Target, an uncharacterized Marinobacter surface protein containing fasciclin (FAS1) repeats: MSIKNLAIALIATVGFSVTAQADHHKGDGMKDGPTITDIVVNSDQHTTLETAVVEAGLADTLAGKGPFTVFAPTDAAFAALPEGTLKTLLMPENQDKLQGILTYHVVEGKVSADKLLGLIETGETMYEVTTMNGEIVARTEGGAVTLEDAQGNRVTVTMTDIEASNGVVHVIDGVLLP

Starting design, a 73-residue minibinder: SQKEFVRDLREMRRASVREIKRLIARGMRDPKEIIRRTMAEFRRKFPDQSEFTYRVIERVAQKDARFYLRAAQ

This is the structural model for those sequences.
Amino acid sequence: MSIKNLAIALIATVGFSVTAQADHHKGDGMKDGPTITDIVVNSDQHTTLETAVVEAGLADTLAGKGPFTVFAPTDAAFAALPEGTLKTLLMPENQDKLQGILTYHVVEGKVSADKLLGLIETGETMYEVTTMNGEIVARTEGGAVTLEDAQGNRVTVTMTDIEASNGVVHVIDGVLLP
Amino acid sequence: SQKEFVRDLREMRRASVREIKRLIARGMRDPKEIIRRTMAEFRRKFPDQSEFTYRVIERVAQKDARFYLRAAQ
């Protein structure tokens, strides 16, 4: 949160006023809030994800109408891939493979953390989440949600419910592989 | 190493974003000119990068510039 935004938010919180509308707004769109793509661009922990999304040609898709749920690996999660994997995936000849990995992190629909926990409970111990490129298995472990990919790797959801205008982002500590 | 590649990617992206923000703060609004100048400055600061790296950074910078131009409106 930047210092400027913090100061503005503090003032708005204390003196939130409905006055108007100054020059505002147009529109009604309330669609001017950040998309999932905007959240990734603005995050200092998701530079690698931003790069991957751009190189895969998915930036406009994830800025689209949605709603989408994205499980967003951090830069540390990408660094933990086997040596050489990331640079190879970013080469133009591997764009289709990169697209497959990225769409494996995307779910159509808005799945909040509470909804995911409820789905796991309804399935007793696990819930199979259908992504745009296959299934992952959601469980709870130690008070956190874990996701298991098709390769048997497990990652942890470390931050939930980052709201976007077109969906929601959950941060994960590993890259899911289809 | 891959950890070094990720760290370097973050450093390089931070540098390009800094230049994008500087040009916008000085009143520039043409995305193509912002990218041209940003990449010229980037190549001076990081002269030993591969053309693959320069292309990757440029494509990311195009997206960053759109974001910061919109935020400046």

In the starting complex, binder helices 1 and 3 lay against a largely helical site. The target offered nonpolar side chains (V41, V54, A79, L86, L90) and threonines (T47, T51) among acidic residues (D38, E50, E55, D60, D75). All structures and binding outcomes described here were computed, and none was measured. Each round compared one binder edit with the incumbent, the best design up to that point.

## Round 1: V60Y

Binder V60, in helix 3, rested against target E50 and T51. In models of the complex, the V60Y variant bound far less favorably than the incumbent. It could not be placed reliably on the target, so its contacts were unknown. A phenol ring was probably too large for the space that valine occupied.

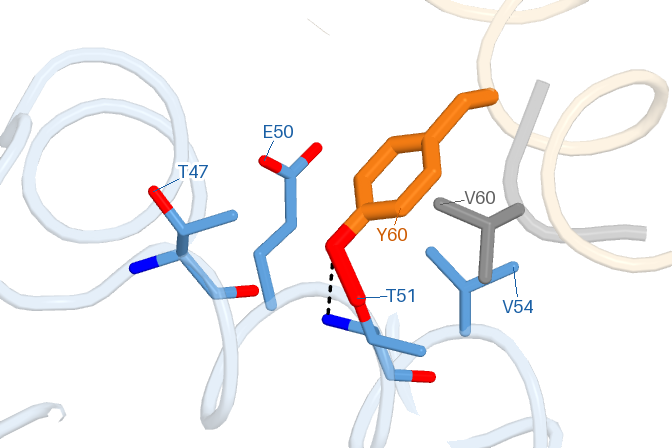
V60Y near target T47, E50, T51 and V54, with the old side chain in gray, the new one in orange and target residues in blue. Dashes in these pictures mark polar contacts in a single prediction; the description keeps to bonds found in a majority of the models.

## Round 2: V6Y

Binder V6, in helix 1, contacted target D75 and A79. Predicted binding of the V6Y variant was severely impaired. No dependable arrangement of the complex emerged, and the likeliest explanation was that the bulky ring held helix 1 away from the target.

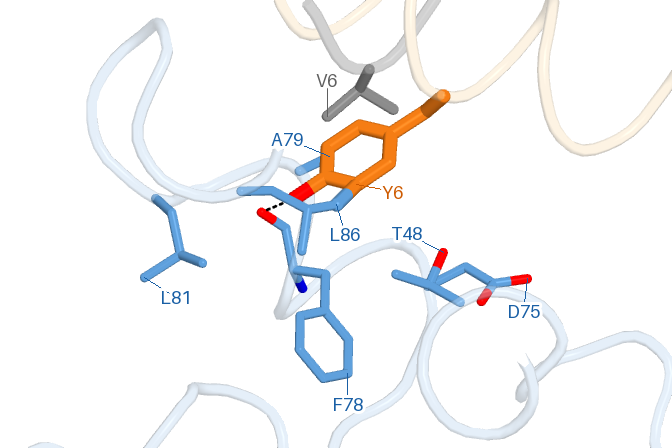
V6Y with target D75, F78, A79 and L86.

## Round 3: Y68S

Binder Y68, in helix 3, only grazed target N42. Applied to this binder, Y68S was predicted to be detrimental to binding. Serine made no lasting target contact, while binder R59 settled against target E55. The contacts did not explain the loss, although the ring may have supported the binder's own fold.

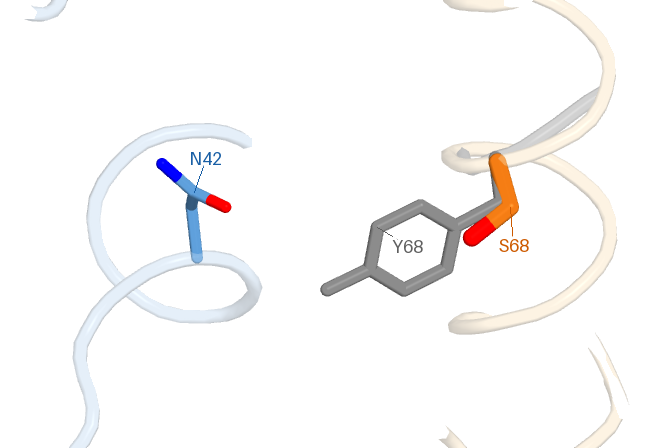
Y68S beside target N42.

## Round 4: R10N

Binder R10, in helix 1, formed a salt bridge with target D75, lay along T47 and D75, and hydrogen-bonded to the D44 backbone. The computed outcome of R10N for target engagement was a large loss. Asparagine still touched T47 and hydrogen-bonded to D75, but the salt bridge and the bond to D44 were gone. This acidic patch appeared to need arginine's charge, its reach or both.

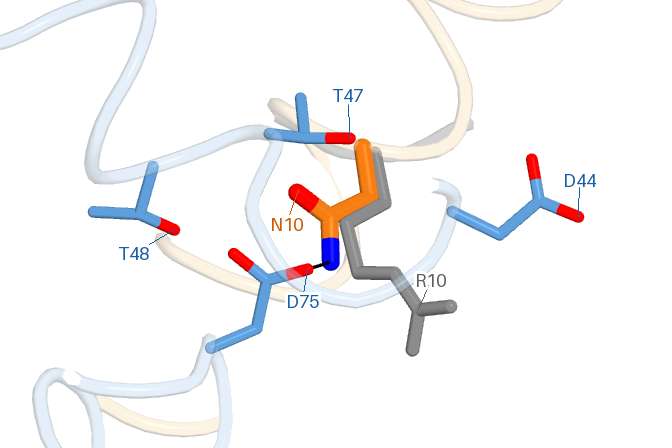
R10N among target D44, T47, T48 and D75.

## Round 5: F67H

Binder F67, in helix 3, lay against target D38, V41 and N42. With F67H, the complex was expected to form more readily, and the variant became the incumbent. Histidine stayed against D38 and V41 and added hydrogen bonds to D38 and N42, although binder K63 lost its salt bridge to target D60. A smaller side chain than phenylalanine may have fitted this partly polar patch better, with possible help from the new bonds.

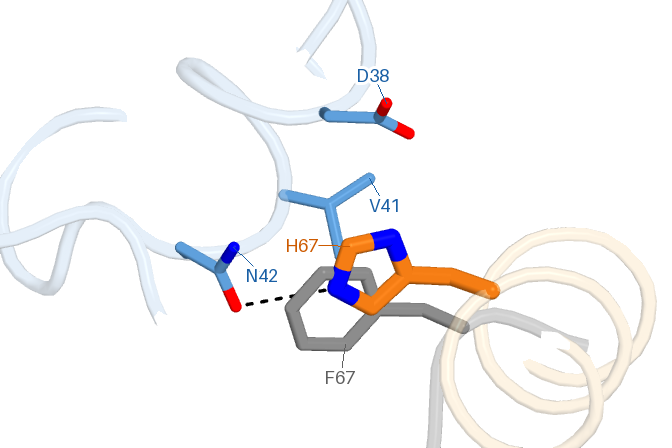
F67H with target D38, V41 and N42.

## Round 6: V56L

Binder V56, in helix 3, made only marginal contact with target T51 and E55. V56L was evaluated for its effect on binding, and the prediction was favorable, so it was carried forward with F67H. Leucine packed against target E55 and L90, and binder R10 gained a salt bridge to target D44. The longer side chain probably filled a gap that valine had left open.

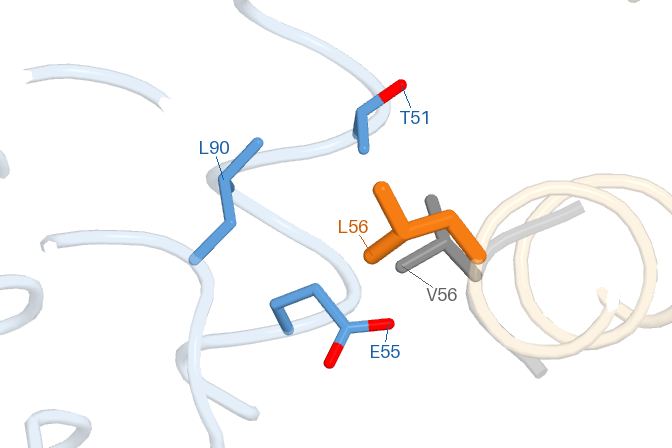
V56L with target T51, E55 and L90.

## Round 7: Q2N

Binder Q2, in helix 1, hydrogen-bonded to the target backbone at F78, A79, L81, P82, T85 and L86, and through its own backbone to E83. In the modelled complex, the Q2N variant bound about as favorably as the incumbent, which was retained. Asparagine touched A79 and kept only the bonds to L81 and P82. Glutamine's wider network seemingly contributed less than its extent suggested.

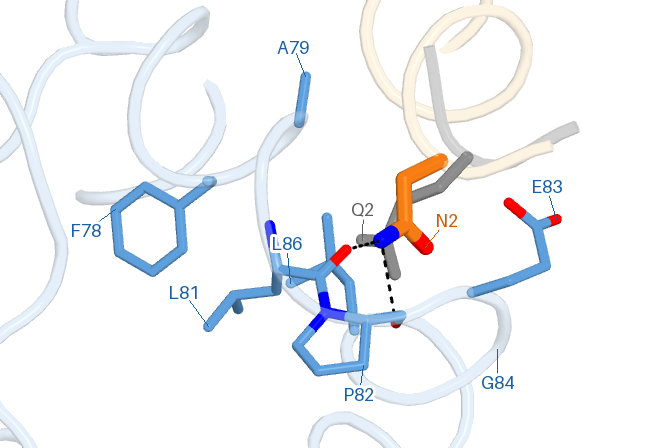
Q2N near target F78, A79, L81, P82 and L86.

## Round 8: F5Y

Binder F5, in helix 1, sat against target L86, K87 and L90. In terms of predicted binding, the F5Y variant was strongly impaired. Tyrosine touched the same residues, while neighboring contacts shifted, with binder Q2 losing its hydrogen bonds to target A79 and T85. The added hydroxyl may have been costly to bury beside the leucines, or may have nudged the helix aside.

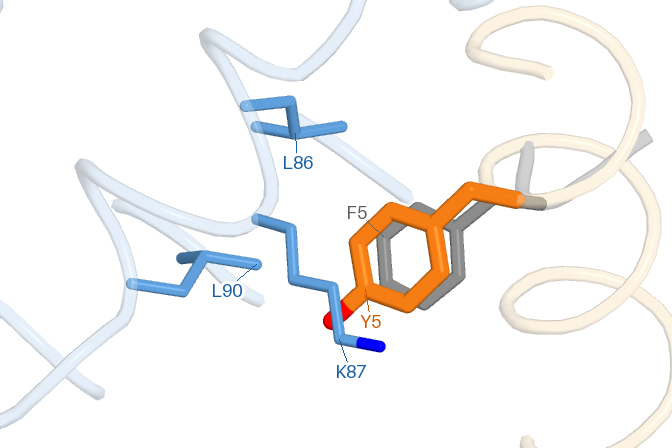
F5Y against target L86, K87 and L90.

## Round 9: R14Y

In the incumbent, binder R14 of helix 1 formed a salt bridge with target D44. The modelled result of R14Y was a loss of binding strength. Tyrosine leaned on D44 and hydrogen-bonded to its backbone, but binder R10 also lost its salt bridge to that residue. The neutral contacts apparently did not make up for the charge pairing.

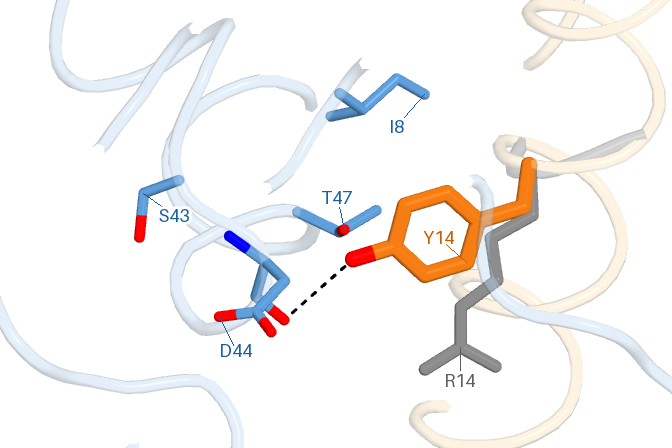
R14Y near target S43, D44 and T47, with the old binder superposed on the new pose.

## Round 10: K63L

Binder K63, in helix 3, touched target V41, V54 and A59. After K63L, the complex was predicted to form more readily, and the edit joined F67H/V56L in the incumbent. Leucine kept those contacts and added target T37, while binder V60 gained contact with target V54. Lysine, no longer paired with D60, had held a charge among nonpolar neighbors, which a branched hydrocarbon probably matched better.

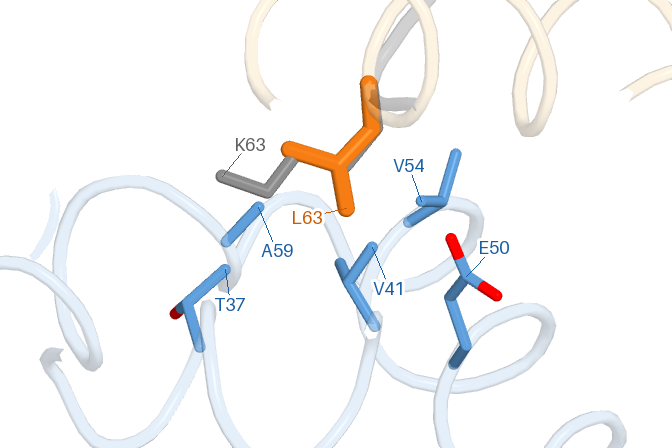
K63L among target T37, V41, V54 and A59, with the old binder superposed on the new pose.

## Round 11: Q2N

In the updated incumbent, binder Q2 hydrogen-bonded to the target backbone at A79, L81, P82, T85 and L86. Q2N was assessed in this background, and the computed call was neutral, so it was not adopted. Asparagine again bonded to L81 and P82, and this time its backbone kept the bond to E83. As in round 7, the shorter amide seemed sufficient.

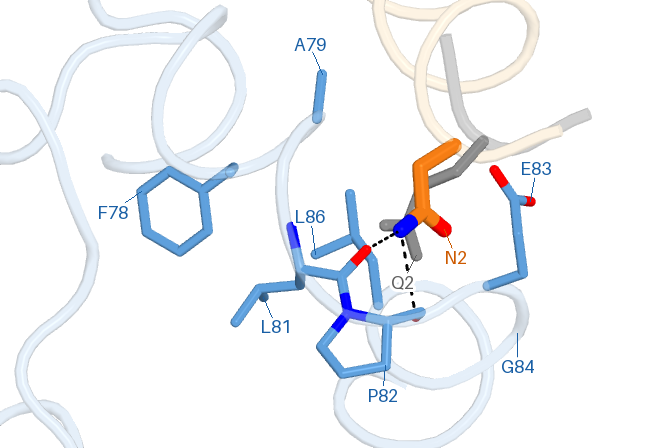
Q2N with target A79, L81, P82 and E83.

## Round 12: R13K

Binder R13, in helix 1, formed a salt bridge with target E50, lay against T47 and hydrogen-bonded to the V41 backbone. In the models, the R13K variant bound about as well as the incumbent and did not replace it. Lysine reproduced each of these interactions, suggesting that either long, positive side chain could serve.

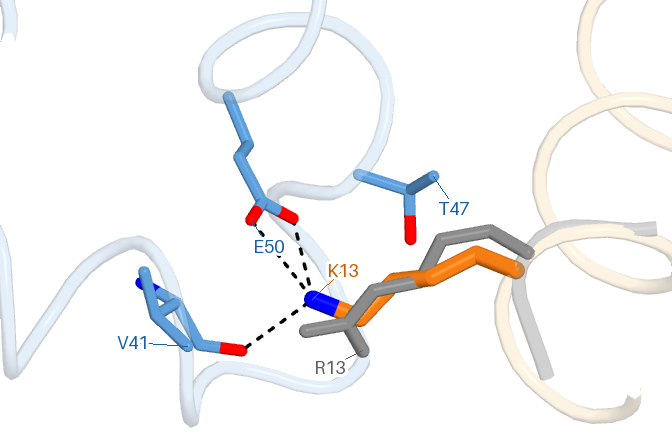
R13K with target V41, T47 and E50.

## Round 13: Q2D

Q2D placed an acid where binder Q2 bonded to the target backbone and touched L81 and L86. Predicted binding was essentially unchanged, and the incumbent stood. Aspartate hydrogen-bonded to the backbone of target G84, T85 and L86, while its main chain bonded to A79 and L81. This stretch of the target appeared to accept different polar partners in different arrangements.

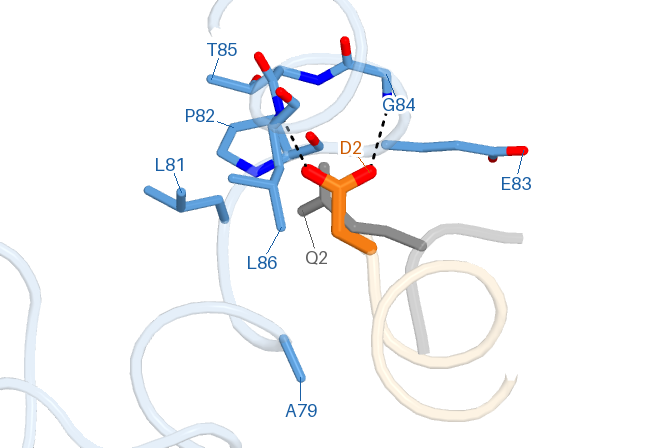
Q2D near target A79, L81, G84, T85 and L86.

## Round 14: Q73S

Binder Q73, at the nonhelical C-terminus, merely brushed target H25. Q73S was predicted to be neutral for binding and was not kept. Serine had no persistent target contact, and there had probably been little to lose at so peripheral a position.

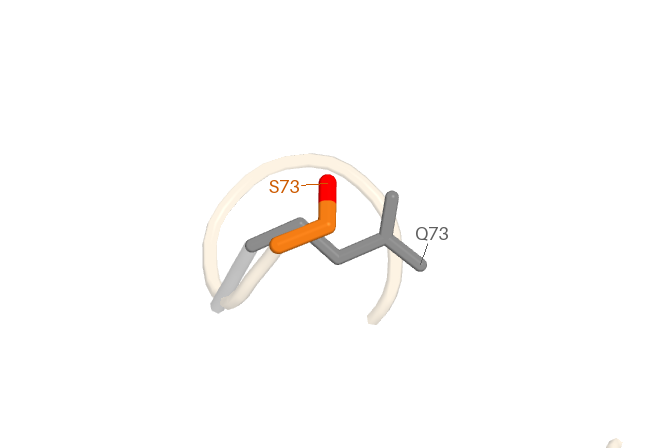
Q73S, with no target residue near enough to be drawn.

## Round 15: R59Y

Binder R59, in helix 3, lay against target E55 and formed a salt bridge with it. The predicted outcome of R59Y for engagement of the target was a large loss. The variant's placement was too uncertain to assign contacts. Removing the charge pair, introducing a rigid ring or both could have been responsible.

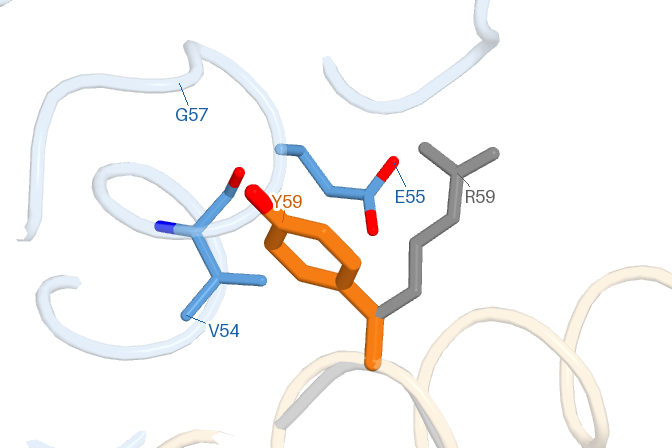
R59Y near target V54, E55 and G57, with the variant superposed on the earlier design's pose.

## Round 16: H67L

Binder H67 hydrogen-bonded to target D38 and N42 and rested on D38 and V41. With H67L, the complex was expected to form about as readily, and histidine was retained. Leucine contacted only V41. Because losing the hydrogen bonds had no evident cost, the gain in round 5 may have owed more to removing the phenyl ring than to adding polarity.

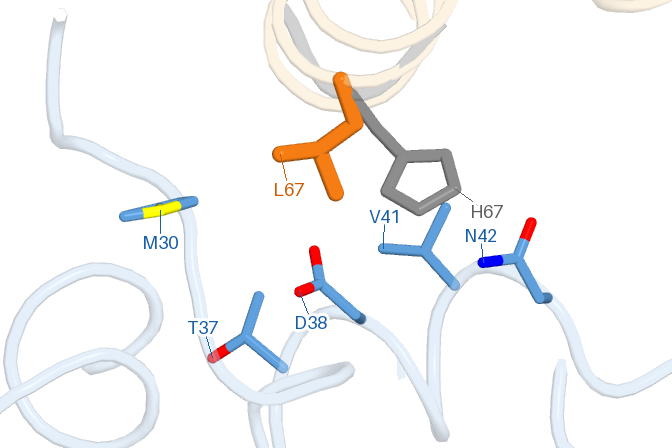
H67L with target T37, D38, V41 and N42.

## Round 17: Q73H

Q73H replaced the binder's terminal glutamine, which was in glancing contact with target H25. The computed verdict on binding was neutral, leaving the incumbent in place. Like serine, histidine found no stable partner, consistent with a position outside the working interface.

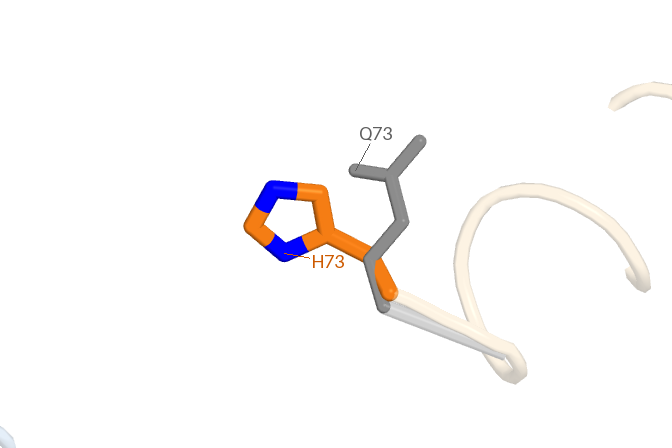
Q73H, with no target residue within drawing distance.

## Round 18: R70H

Binder R70, late in helix 3, formed a salt bridge with target D38. In the modelled complex, the R70H variant bound about as favorably as the incumbent and was not adopted. Histidine made no sustained target contact, while binder R55 came against target P92. The salt bridge was probably exposed to solvent and worth little.

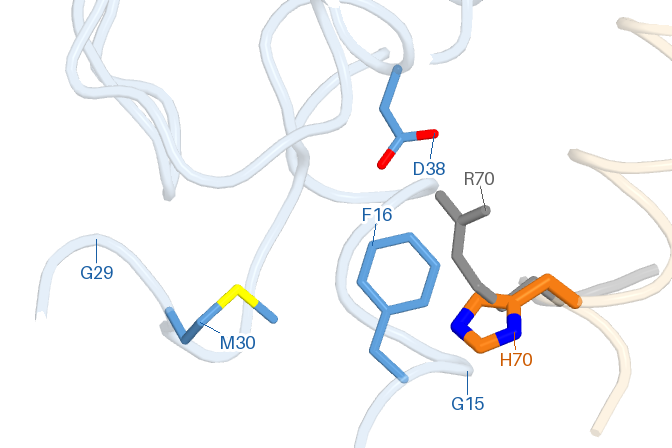
R70H with target G29, M30 and D38.

## The best design and what the target favored

The best design carried V56L/K63L/F67H and was predicted to bind far better than the starting design.

Its sequence: SQKEFVRDLREMRRASVREIKRLIARGMRDPKEIIRRTMAEFRRKFPDQSEFTYRLIERVAQLDARHYLRAAQ

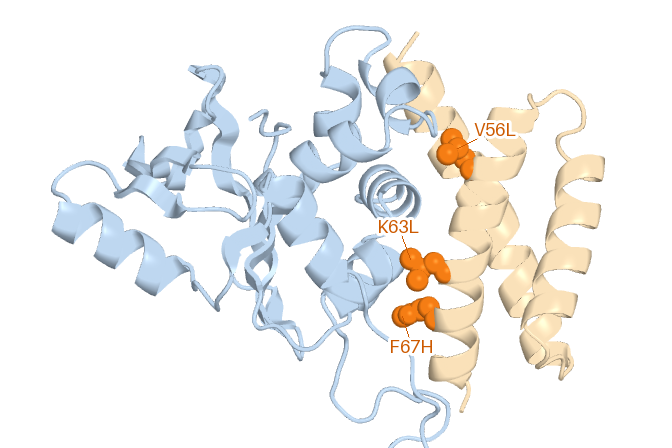
The whole final complex, with the target in pale blue, the binder in pale orange and the side chains that differ from the start as orange spheres.

The predictions favored a closely fitted nonpolar core, built from binder F5 and V6 in helix 1 and L56, V60 and L63 in helix 3, alongside the untested L9 and F52. Leucine was preferred at 56, where it reached target L90, and at 63, where it met target V41, V54 and A59. Around this core, they favored arginine at binder positions 10, 14 and 59, facing target D75, D44 and E55, respectively, and either arginine or lysine at 13, facing E50. At binder position 67, histidine outranked phenylalanine, and leucine did about as well as histidine.

Binder positions 2, 70 and 73 tolerated the polar replacements tried. The predictions argued against tyrosine at core positions 5, 6 and 60, against trading R10, R14 or R59 for the neutral residues tested, and against cutting Y68 down to serine, even though it scarcely reached the target.